The starting design is an 86-residue minibinder with three helices, and it has no reliably predicted position on its target, a threonine/serine exporter-like N-terminal domain-containing protein from Bacilli. All structures and binding effects described here are computed, not measured.

Target sequence: MDESRELNAVIDVIMLAGTILLKSGSEIYRVEDTMIRIAHSQGIVDCNVLAMPAAIFFSIENTNISRMKRVTSSSYNIEKVCDVNQVSRELVGGQIDLSTAFERLKEIRNQALPYTKFQVTIAATLSAPFFSIMFGGNTYDAFGAAIATLLGFLFLSM

Starting binder: PSPEAKKAFFDEMEPSLDELLDITLGILEELAEEGGDDVDDFADLLLAFFGQVAMPLLQYTGDFDKTERLYRRHKRRIEAFLARRR

The predicted pose of the binder on its target:
Amino acid sequence: MDESRELNAVIDVIMLAGTILLKSGSEIYRVEDTMIRIAHSQGIVDCNVLAMPAAIFFSIENTNISRMKRVTSSSYNIEKVCDVNQVSRELVGGQIDLSTAFERLKEIRNQALPYTKFQVTIAATLSAPFFSIMFGGNTYDAFGAAIATLLGFLFLSM
Amino acid sequence: PSPEAKKAFFDEMEPSLDELLDITLGILEELAEEGGDDVDDFADLLLAFFGQVAMPLLQYTGDFDKTERLYRRHKRRIEAFLARRR
Repeated sequence: MDESRELNAVIDVIMLAGTILLKSGSEIYRVEDTMIRIAHSQGIVDCNVLAMPAAIFFSIENTNISRMKRVTSSSYNIEKVCDVNQVSRELVGGQIDLSTAFERLKEIRNQALPYTKFQVTIAATLSAPFFSIMFGGNTYDAFGAAIATLLGFLFLSM
Repeated sequence: PSPEAKKAFFDEMEPSLDELLDITLGILEELAEEGGDDVDDFADLLLAFFGQVAMPLLQYTGDFDKTERLYRRHKRRIEAFLARRR
């Protein structure tokens, strides 16, 4: 009835937030933590979330309620991660209601990046040395990573 | 790595990324004064680059608040450059 529709609306927000985060390259624990915080803020305390690279599972203990969403991987999008986290903070903090949160999440999901696939590919190629340094690589490892990324770019672009 | 190592890594990377942005925006400003038609495309490339770096930085350090502030600071500077052009 109205309670069932209200619960489904909460679950829809939880699943949409998690899906956007996972597709945007957020870490698994952040996806799960965000989904759990939203659920708790809406009175769903006994829930389980399992996020995987290709799927998200949500369930409420002691019920037959569960949702699964297959997630296709996409590229990094820090903007969407930040925007979803902002919606989460406002919803959990009571500044916006569930309906407003859902509409904002749909807008974030549909957001187009201002840059072309070519610009993203070049940006990813140029960022490879920083990835290597972050994982403790030396200068030669950074150059190797940059070269491999560039060759991959040239292969895929041609 | 320990929490101290993650913090030290961020503290080292933040000024390096800020300096990189200073240098690259300076180059773009010179190119814009010489009438470069592709300057806005290169500015968009910088925005893409700093977005691509922000995610692994977040993943390694785990510090969302610092990473968000850093990314938004870089974004604002690039957007201010674009706004001054038109």

Each mutant is made by swapping binder residues in the template, meaning the best design so far.

Could swapping Phe64 to Gln cost the binder some of its predicted grip?

Result: Yes, the modelled grip loosens. Helix 3 trades an aromatic ring for a polar amide, but neither design docks convincingly, so contacts cannot explain the loss. The template stays.

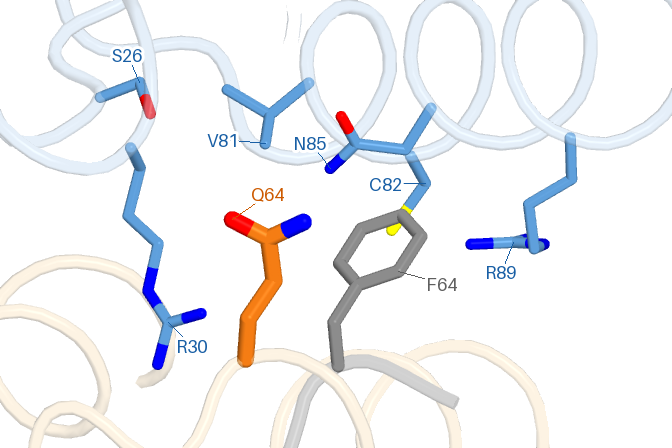
Phe64 to Gln, with the old side chain gray, the new one orange, and target residues, including Arg30, Val81 and Asn85, blue. Each close-up shows one of several predicted models, with close polar atoms joined by dashes; the description keeps to bonds found in a majority of the models.

Do Pro56 to Phe, Phe64 to Asn and Arg72 to Asn together cost us any predicted binding?

Result: Yes, computed binding is lost, and the swaps are dropped. Helix 2 gains a ring while helix 3 loses a ring and a positive charge. With the placement still uncertain, no single swap can be blamed.

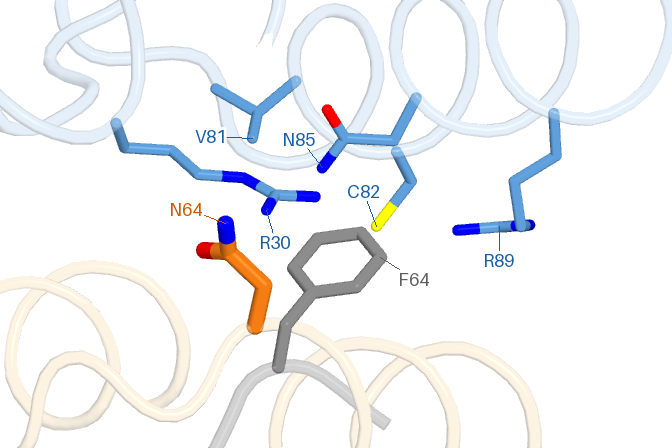
Phe64 to Asn beside target Arg30, Val81 and Asn85.

If the Lys75 to Asn mutant were made, would it be expected to lose grip?

Result: Yes, its predicted grip would loosen, so Lys75 stays. A long, positive side chain on helix 3 becomes short and neutral, though there are no dependable contacts to show why that matters.

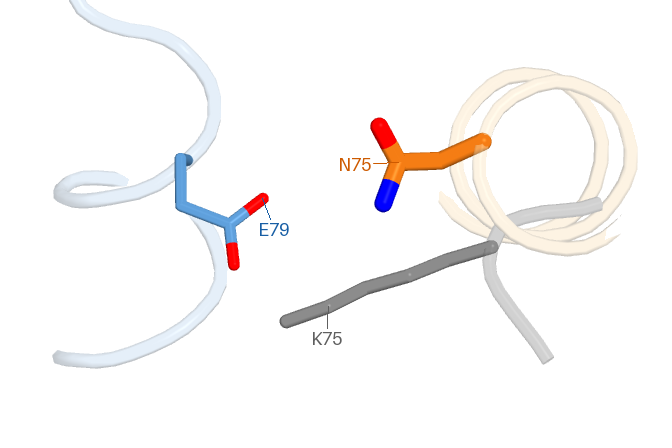
Lys75 to Asn beside target Glu79.

Say whether combining Phe9 to Asn, Asp44 to Glu and Leu47 to Val hurts or helps predicted binding.

Result: It hurts in the model and is discarded. Helices 1 and 2 both lose hydrophobic bulk, a possible cause that the unsettled docking leaves unconfirmed.

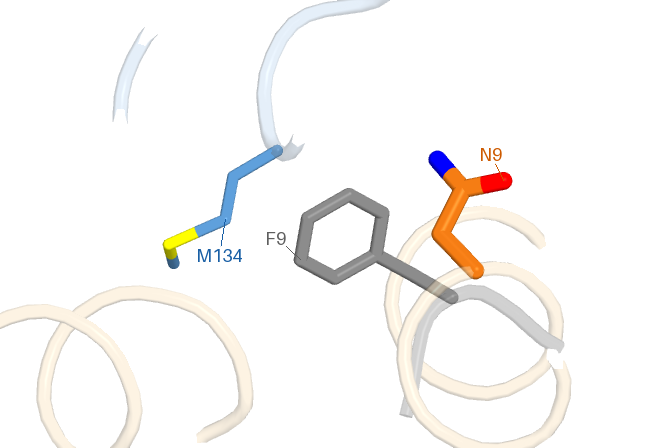
Phe9 to Asn near target Met134, with the old binder laid onto the new pose.

Could Phe9 to Val weaken the modelled grip?

Result: No, the predicted grip stays about as before. This helix 1 side chain shrinks but remains hydrophobic, and the binder still finds no definite seat. The template keeps Phe9.

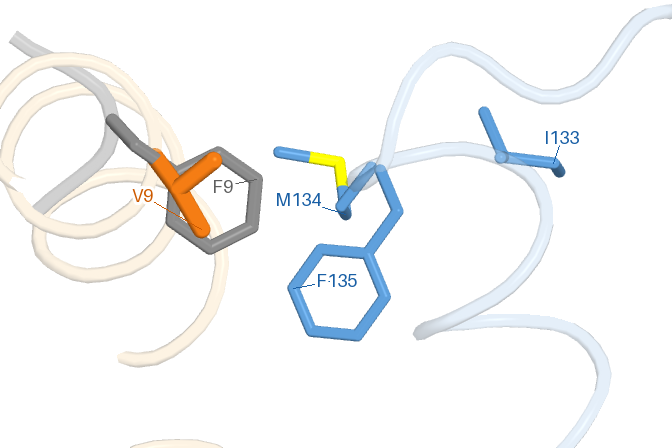
Phe9 to Val beside target Ile133, Met134 and Phe135.

Does pairing Leu45 to Met with Tyr71 to Arg cost anything in computed binding?

Result: Yes, predicted binding falls, and neither swap is kept. Helix 2 gets a more flexible hydrophobic side chain and helix 3 exchanges a ring for a charge, with no trustworthy interface to separate their effects.

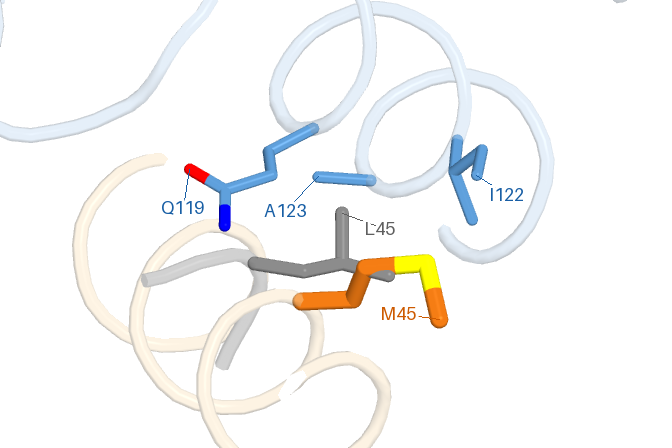
Leu45 to Met beside target Gln119, Ile122 and Ala123.

Would a mutant carrying only Tyr71 to Gln be expected to lose grip?

Result: Yes, its modelled grip would loosen, so Tyr71 remains. Both mutants lacking this ring fare worse, which suggests it is useful, although the docking is too uncertain to name a partner.

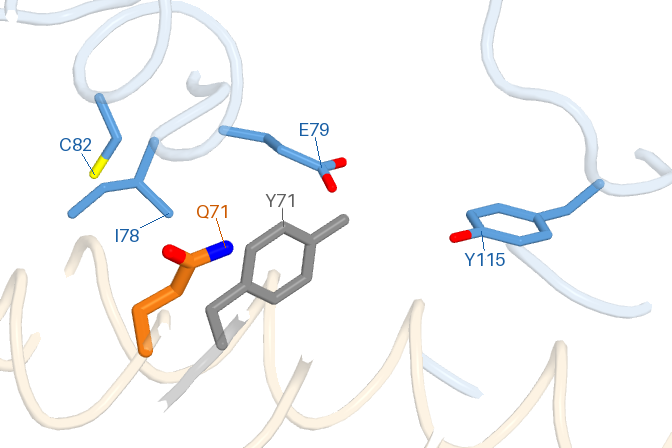
Tyr71 to Gln beside target Ile78, Glu79, Cys82 and Tyr115.

Say whether Pro56 to His hurts or helps modelled binding.

Result: It helps predicted binding, and this mutant becomes the template. The binder now docks in a defined way, with His56 on helix 2 against target Tyr76, Ser127, Ala128 and Phe131. Proline lacks a backbone hydrogen-bond donor and can kink a helix, so the swap may both steady helix 2 and supply a ring suited to this aromatic, partly polar patch. The earlier Phe56 mutant also removes the proline, but its other swaps cloud the comparison.

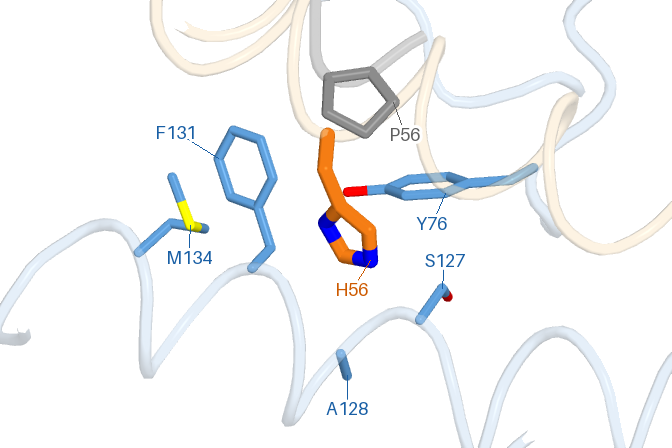
Pro56 to His beside target Tyr76, Ser127, Ala128 and Phe131.

Could Phe9 to Trp with Glu12 to Arg cost some predicted grip?

Result: No, the computed grip is much the same, and the template stands. On helix 1, Trp9 covers target Phe131 and Met134 as Phe9 does, adding a hydrogen bond to the Met134 backbone. Glu12 only grazes target Thr139, and Arg12 has no lasting partner. Binder Leu17 gains target Met134 while binder Phe42 loses target Met158, so the changes may cancel.

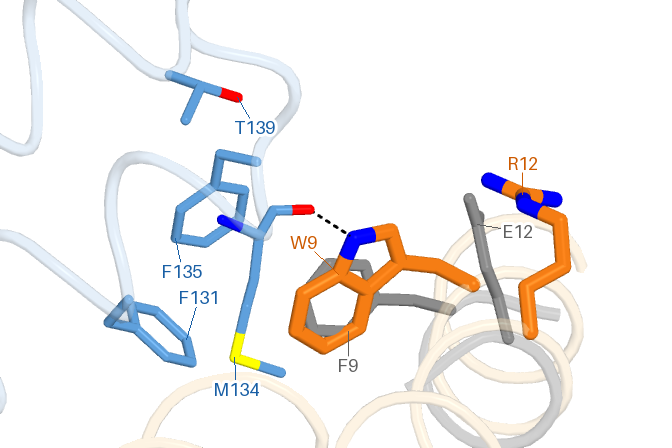
Phe9 to Trp and Glu12 to Arg near target Phe131, Met134 and Thr139.

Do Asp38 to Ala, Gly51 to Asn and Gln52 to Tyr cost us any modelled binding?

Result: No, predicted binding improves, and all three helix 2 swaps join the template. Where Gly51 merely brushes target Ile78, Asn51 rests against it and hydrogen-bonds to the target backbone at Tyr76 and Ile78. Tyr52 keeps target Tyr76 and Ala124 and trades Ala123 for Val120. Position 38 has no steady contact either way.

Elsewhere, binder Met13 meets target Phe131, binder Gln59 hydrogen-bonds to target Tyr76, and binder Arg72 forms a salt bridge with target Glu79, while binder Leu20 and Phe42 lose some packing. The new backbone bonds plausibly contribute, but no swap is tested alone.

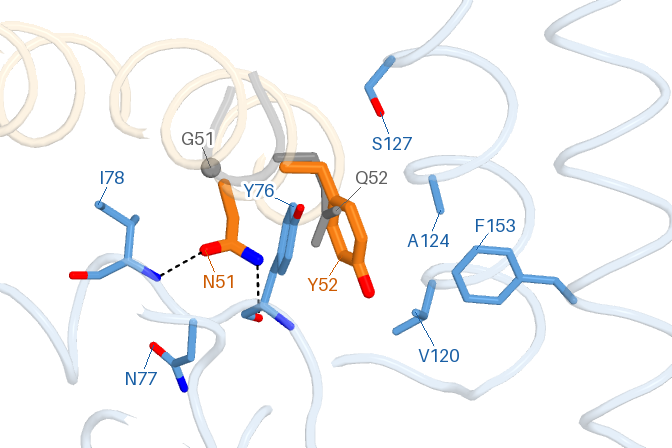
Gln52 to Tyr and Gly51 to Asn beside target Tyr76, Ile78, Val120 and Ala124.

If the Leu31 to Met mutant were made, would its predicted grip slip?

Result: No, its modelled grip stays about the same, and Leu31 is retained. Neither side chain at this helix 1 position engages the target steadily, which probably explains the indifference, though binder Tyr71 picks up contact with target Glu79.

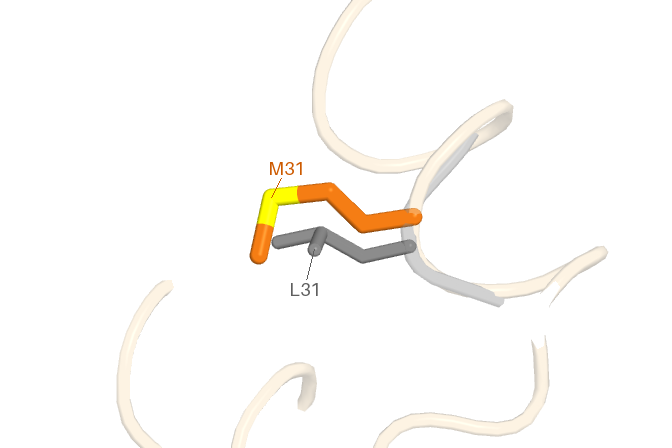
Leu31 to Met, with no target residue close enough to draw.

Say whether Gln59 to Asn hurts or helps computed binding.

Result: It helps in the prediction and is carried forward. The shorter amide on helix 2 still hydrogen-bonds to the backbone of target Gly25 and lies against target Glu27, but gives up the bond to target Tyr76. Binder Val53, Met55 and Tyr71 gain packing with target Phe130, Asn77 and Glu79, respectively. The shorter reach may let the surrounding surfaces fit more closely.

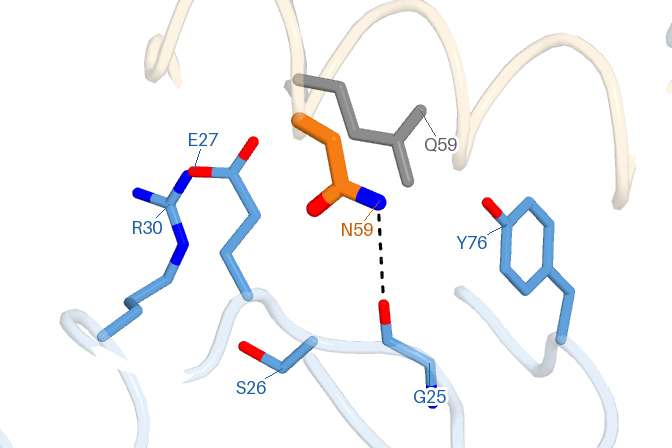
Gln59 to Asn beside target Gly25, Glu27 and Tyr76.

Could Tyr52 to Glu, Val53 to Ser and Phe64 to Leu cost the binder some modelled grip?

Result: Yes, the predicted grip loosens drastically, and the mutant is rejected. In the template, Tyr52 hydrogen-bonds to target Ser75 and the Tyr76 backbone while nestling among target Tyr76, Val120, Ala123 and Ala124. Val53 touches target Ser127 and Phe130, and Phe64 touches target Arg30, Val81 and Asn85. The mutant no longer docks reliably at all. Burying glutamate's charge in a largely nonpolar patch is a plausible cause, though the swaps are not separated.

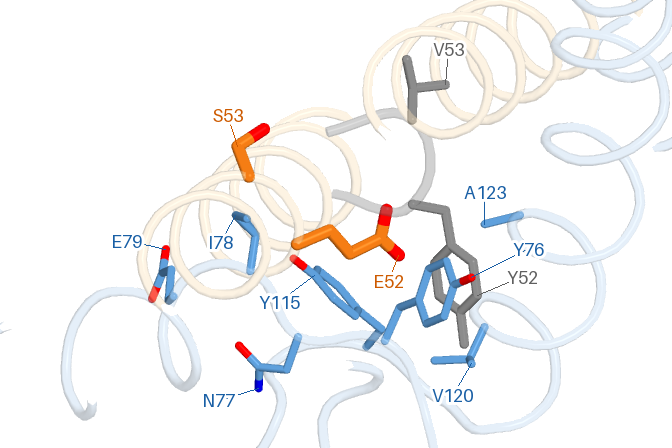
Tyr52 to Glu and Val53 to Ser near target Tyr76, Val120 and Ala123, with the mutant laid onto the template's pose.

Do Tyr52 to Leu, His56 to Phe and Thr67 to Ile cost anything in predicted binding?

Result: Yes, modelled binding is lost, and the template holds. Leu52 keeps most of tyrosine's packing but cannot make its hydrogen bonds. Phe56 lies against target Phe131 and Phe135, abandoning histidine's contact with target Tyr76 and hydrogen bond to target Ser127. On helix 3, Ile67 loses threonine's faint touch on target Ile78, and binder Asp65 loses its salt bridge to target Arg89. These losses may outweigh gains such as a bond from binder Asn51 to target Tyr115.

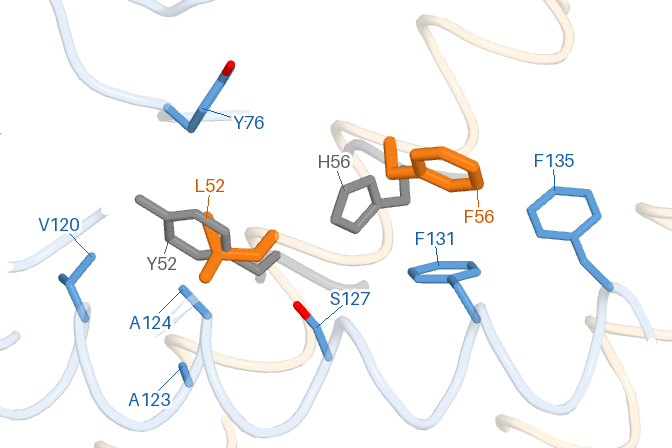
Tyr52 to Leu and His56 to Phe beside target Tyr76, Ser127, Phe131 and Phe135.

Would a mutant with Phe9 to Leu, Tyr52 to Met and Arg72 to Leu be expected to lose grip?

Result: Yes, its computed grip would loosen, so it is set aside. Leu9 meets target Phe135 instead of Phe131 and Met134, and Met52 packs without tyrosine's hydrogen bonds. Leu72 cannot replace arginine's salt bridges to target Glu79 and Asp83, and the bridge from binder Asp65 to target Arg89 also goes. Any of these could contribute.

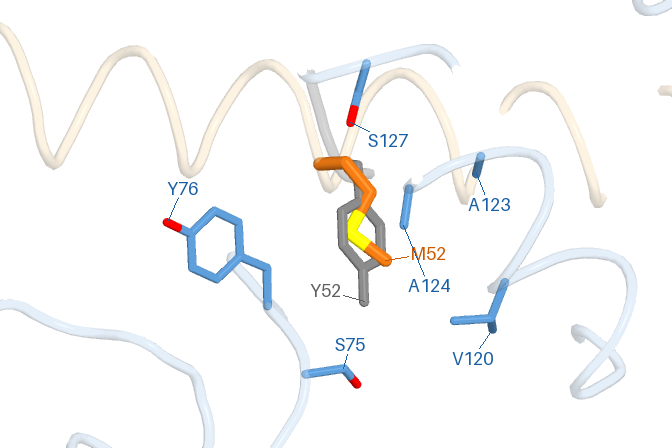
Tyr52 to Met beside target Ser75, Tyr76, Ala123 and Ala124.

Say whether Phe42 to Ile with Phe64 to Leu hurts or helps predicted binding.

Result: It helps in the model, and both swaps enter the template. On helix 2, Ile42 loses phenylalanine's packing with target Leu154 and Met158. Leu64 keeps target Asn85 but releases Arg30 and Val81, and binder Val53 leaves target Phe130. These contacts do not explain the gain. Still, Leu64 now looks an unlikely cause of the earlier drastic loss.

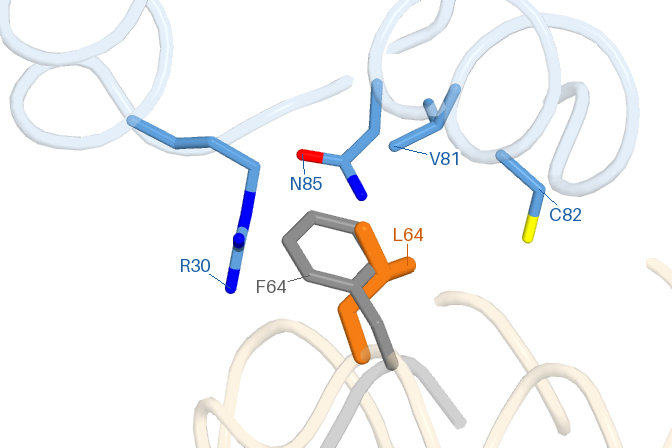
Phe64 to Leu beside target Arg30, Val81, Cys82 and Asn85.

Could Glu12 to Val with His56 to Met loosen the computed grip?

Result: No, the predicted grip stays roughly as before, and the template is unchanged. Position 12 has no steady partner in either form. Met56 keeps packing with target Ser127 and Phe131, but loses target Tyr76 and the Ser127 hydrogen bond, while other contacts come and go. That bond therefore seems dispensable when a suitable side chain fills the space.

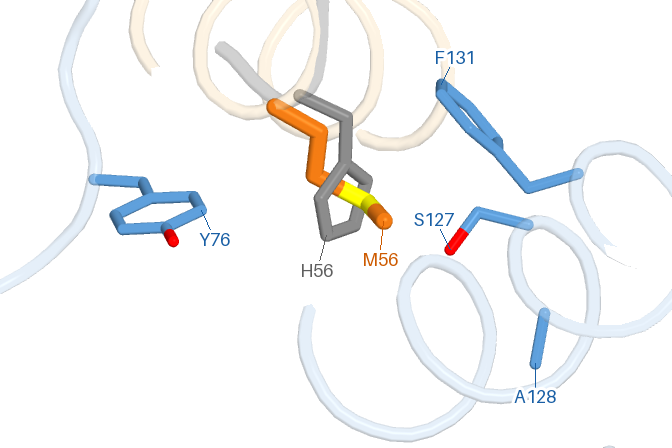
His56 to Met beside target Tyr76, Ser127, Ala128 and Phe131.

Do Leu45 to Thr, Tyr52 to His and Val53 to Ser cost us any computed binding?

Result: No, the mutant gains predicted binding and becomes the template. Along helix 2, Thr45 keeps target Gln119 and Ile122 and trades Ala123 for Phe155. His52 keeps a ring against target Tyr76 and Ala124, reaching Ala123 instead of Val120. Ser53 touches target Phe131 where valine touches Ser127. The credit cannot be divided, but the tolerance of Ser53 points further toward Glu52 as the source of the drastic loss.

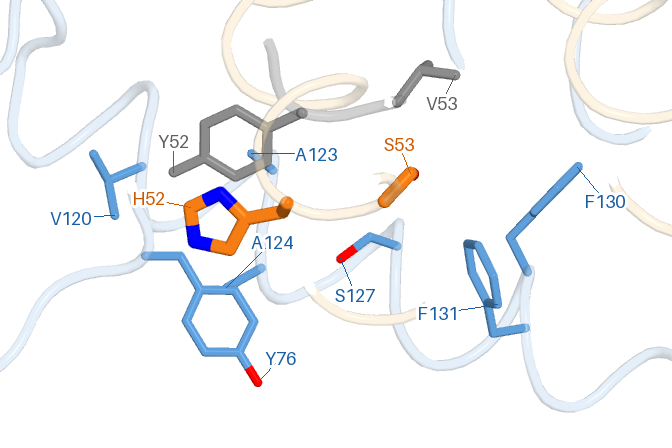
Tyr52 to His and Val53 to Ser beside target Tyr76, Ala123, Ala124 and Phe131.

This template is the best design overall, with a confidently modelled interface and far better predicted binding than the start. It carries Ala38, Ile42, Thr45, Asn51, His52, Ser53, His56, Asn59 and Leu64.

Final binder: PSPEAKKAFFDEMEPSLDELLDITLGILEELAEEGGDAVDDIADTLLAFFNHSAMHLLNYTGDLDKTERLYRRHKRRIEAFLARRR

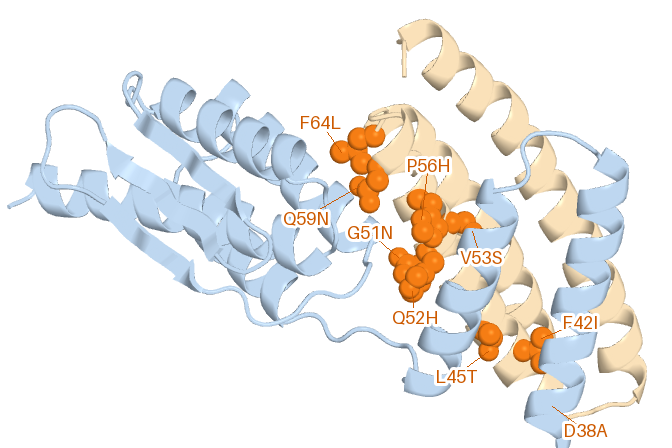
The final complex, with the target pale blue, the binder pale orange, and side chains that differ from the start as orange spheres.

The predictions favor a binder centred on helix 2. Position 56 suits histidine against target Tyr76, Ser127 and Phe131, with methionine tolerated. Position 52 suits a polar ring, histidine or tyrosine, beside target Tyr76 and Ala124. Asparagines at 51 and 59 supply short amides that bond to the target's backbone.

On one flank, the modelled interface uses hydrophobic binder residues Phe9, Met13, Leu17 and Leu20 to cover the target patch of Phe130, Phe131 and Met134. On the other, it favors matched charges, with binder Arg72 and Lys75 facing the acidic patch of target Glu79 and Asp83, and binder Asp65 facing target Arg89. Nearby, the binder does best with tyrosine at 71 and a hydrophobic side chain at 64.

The predictions argue against binder proline at 56, glutamine at 64 or 71, and asparagine at 75. Less certainly, since these swaps come in combinations, they also disfavor a negative charge or an aliphatic side chain at 52, phenylalanine at 56, and loss of the positive charge at 72.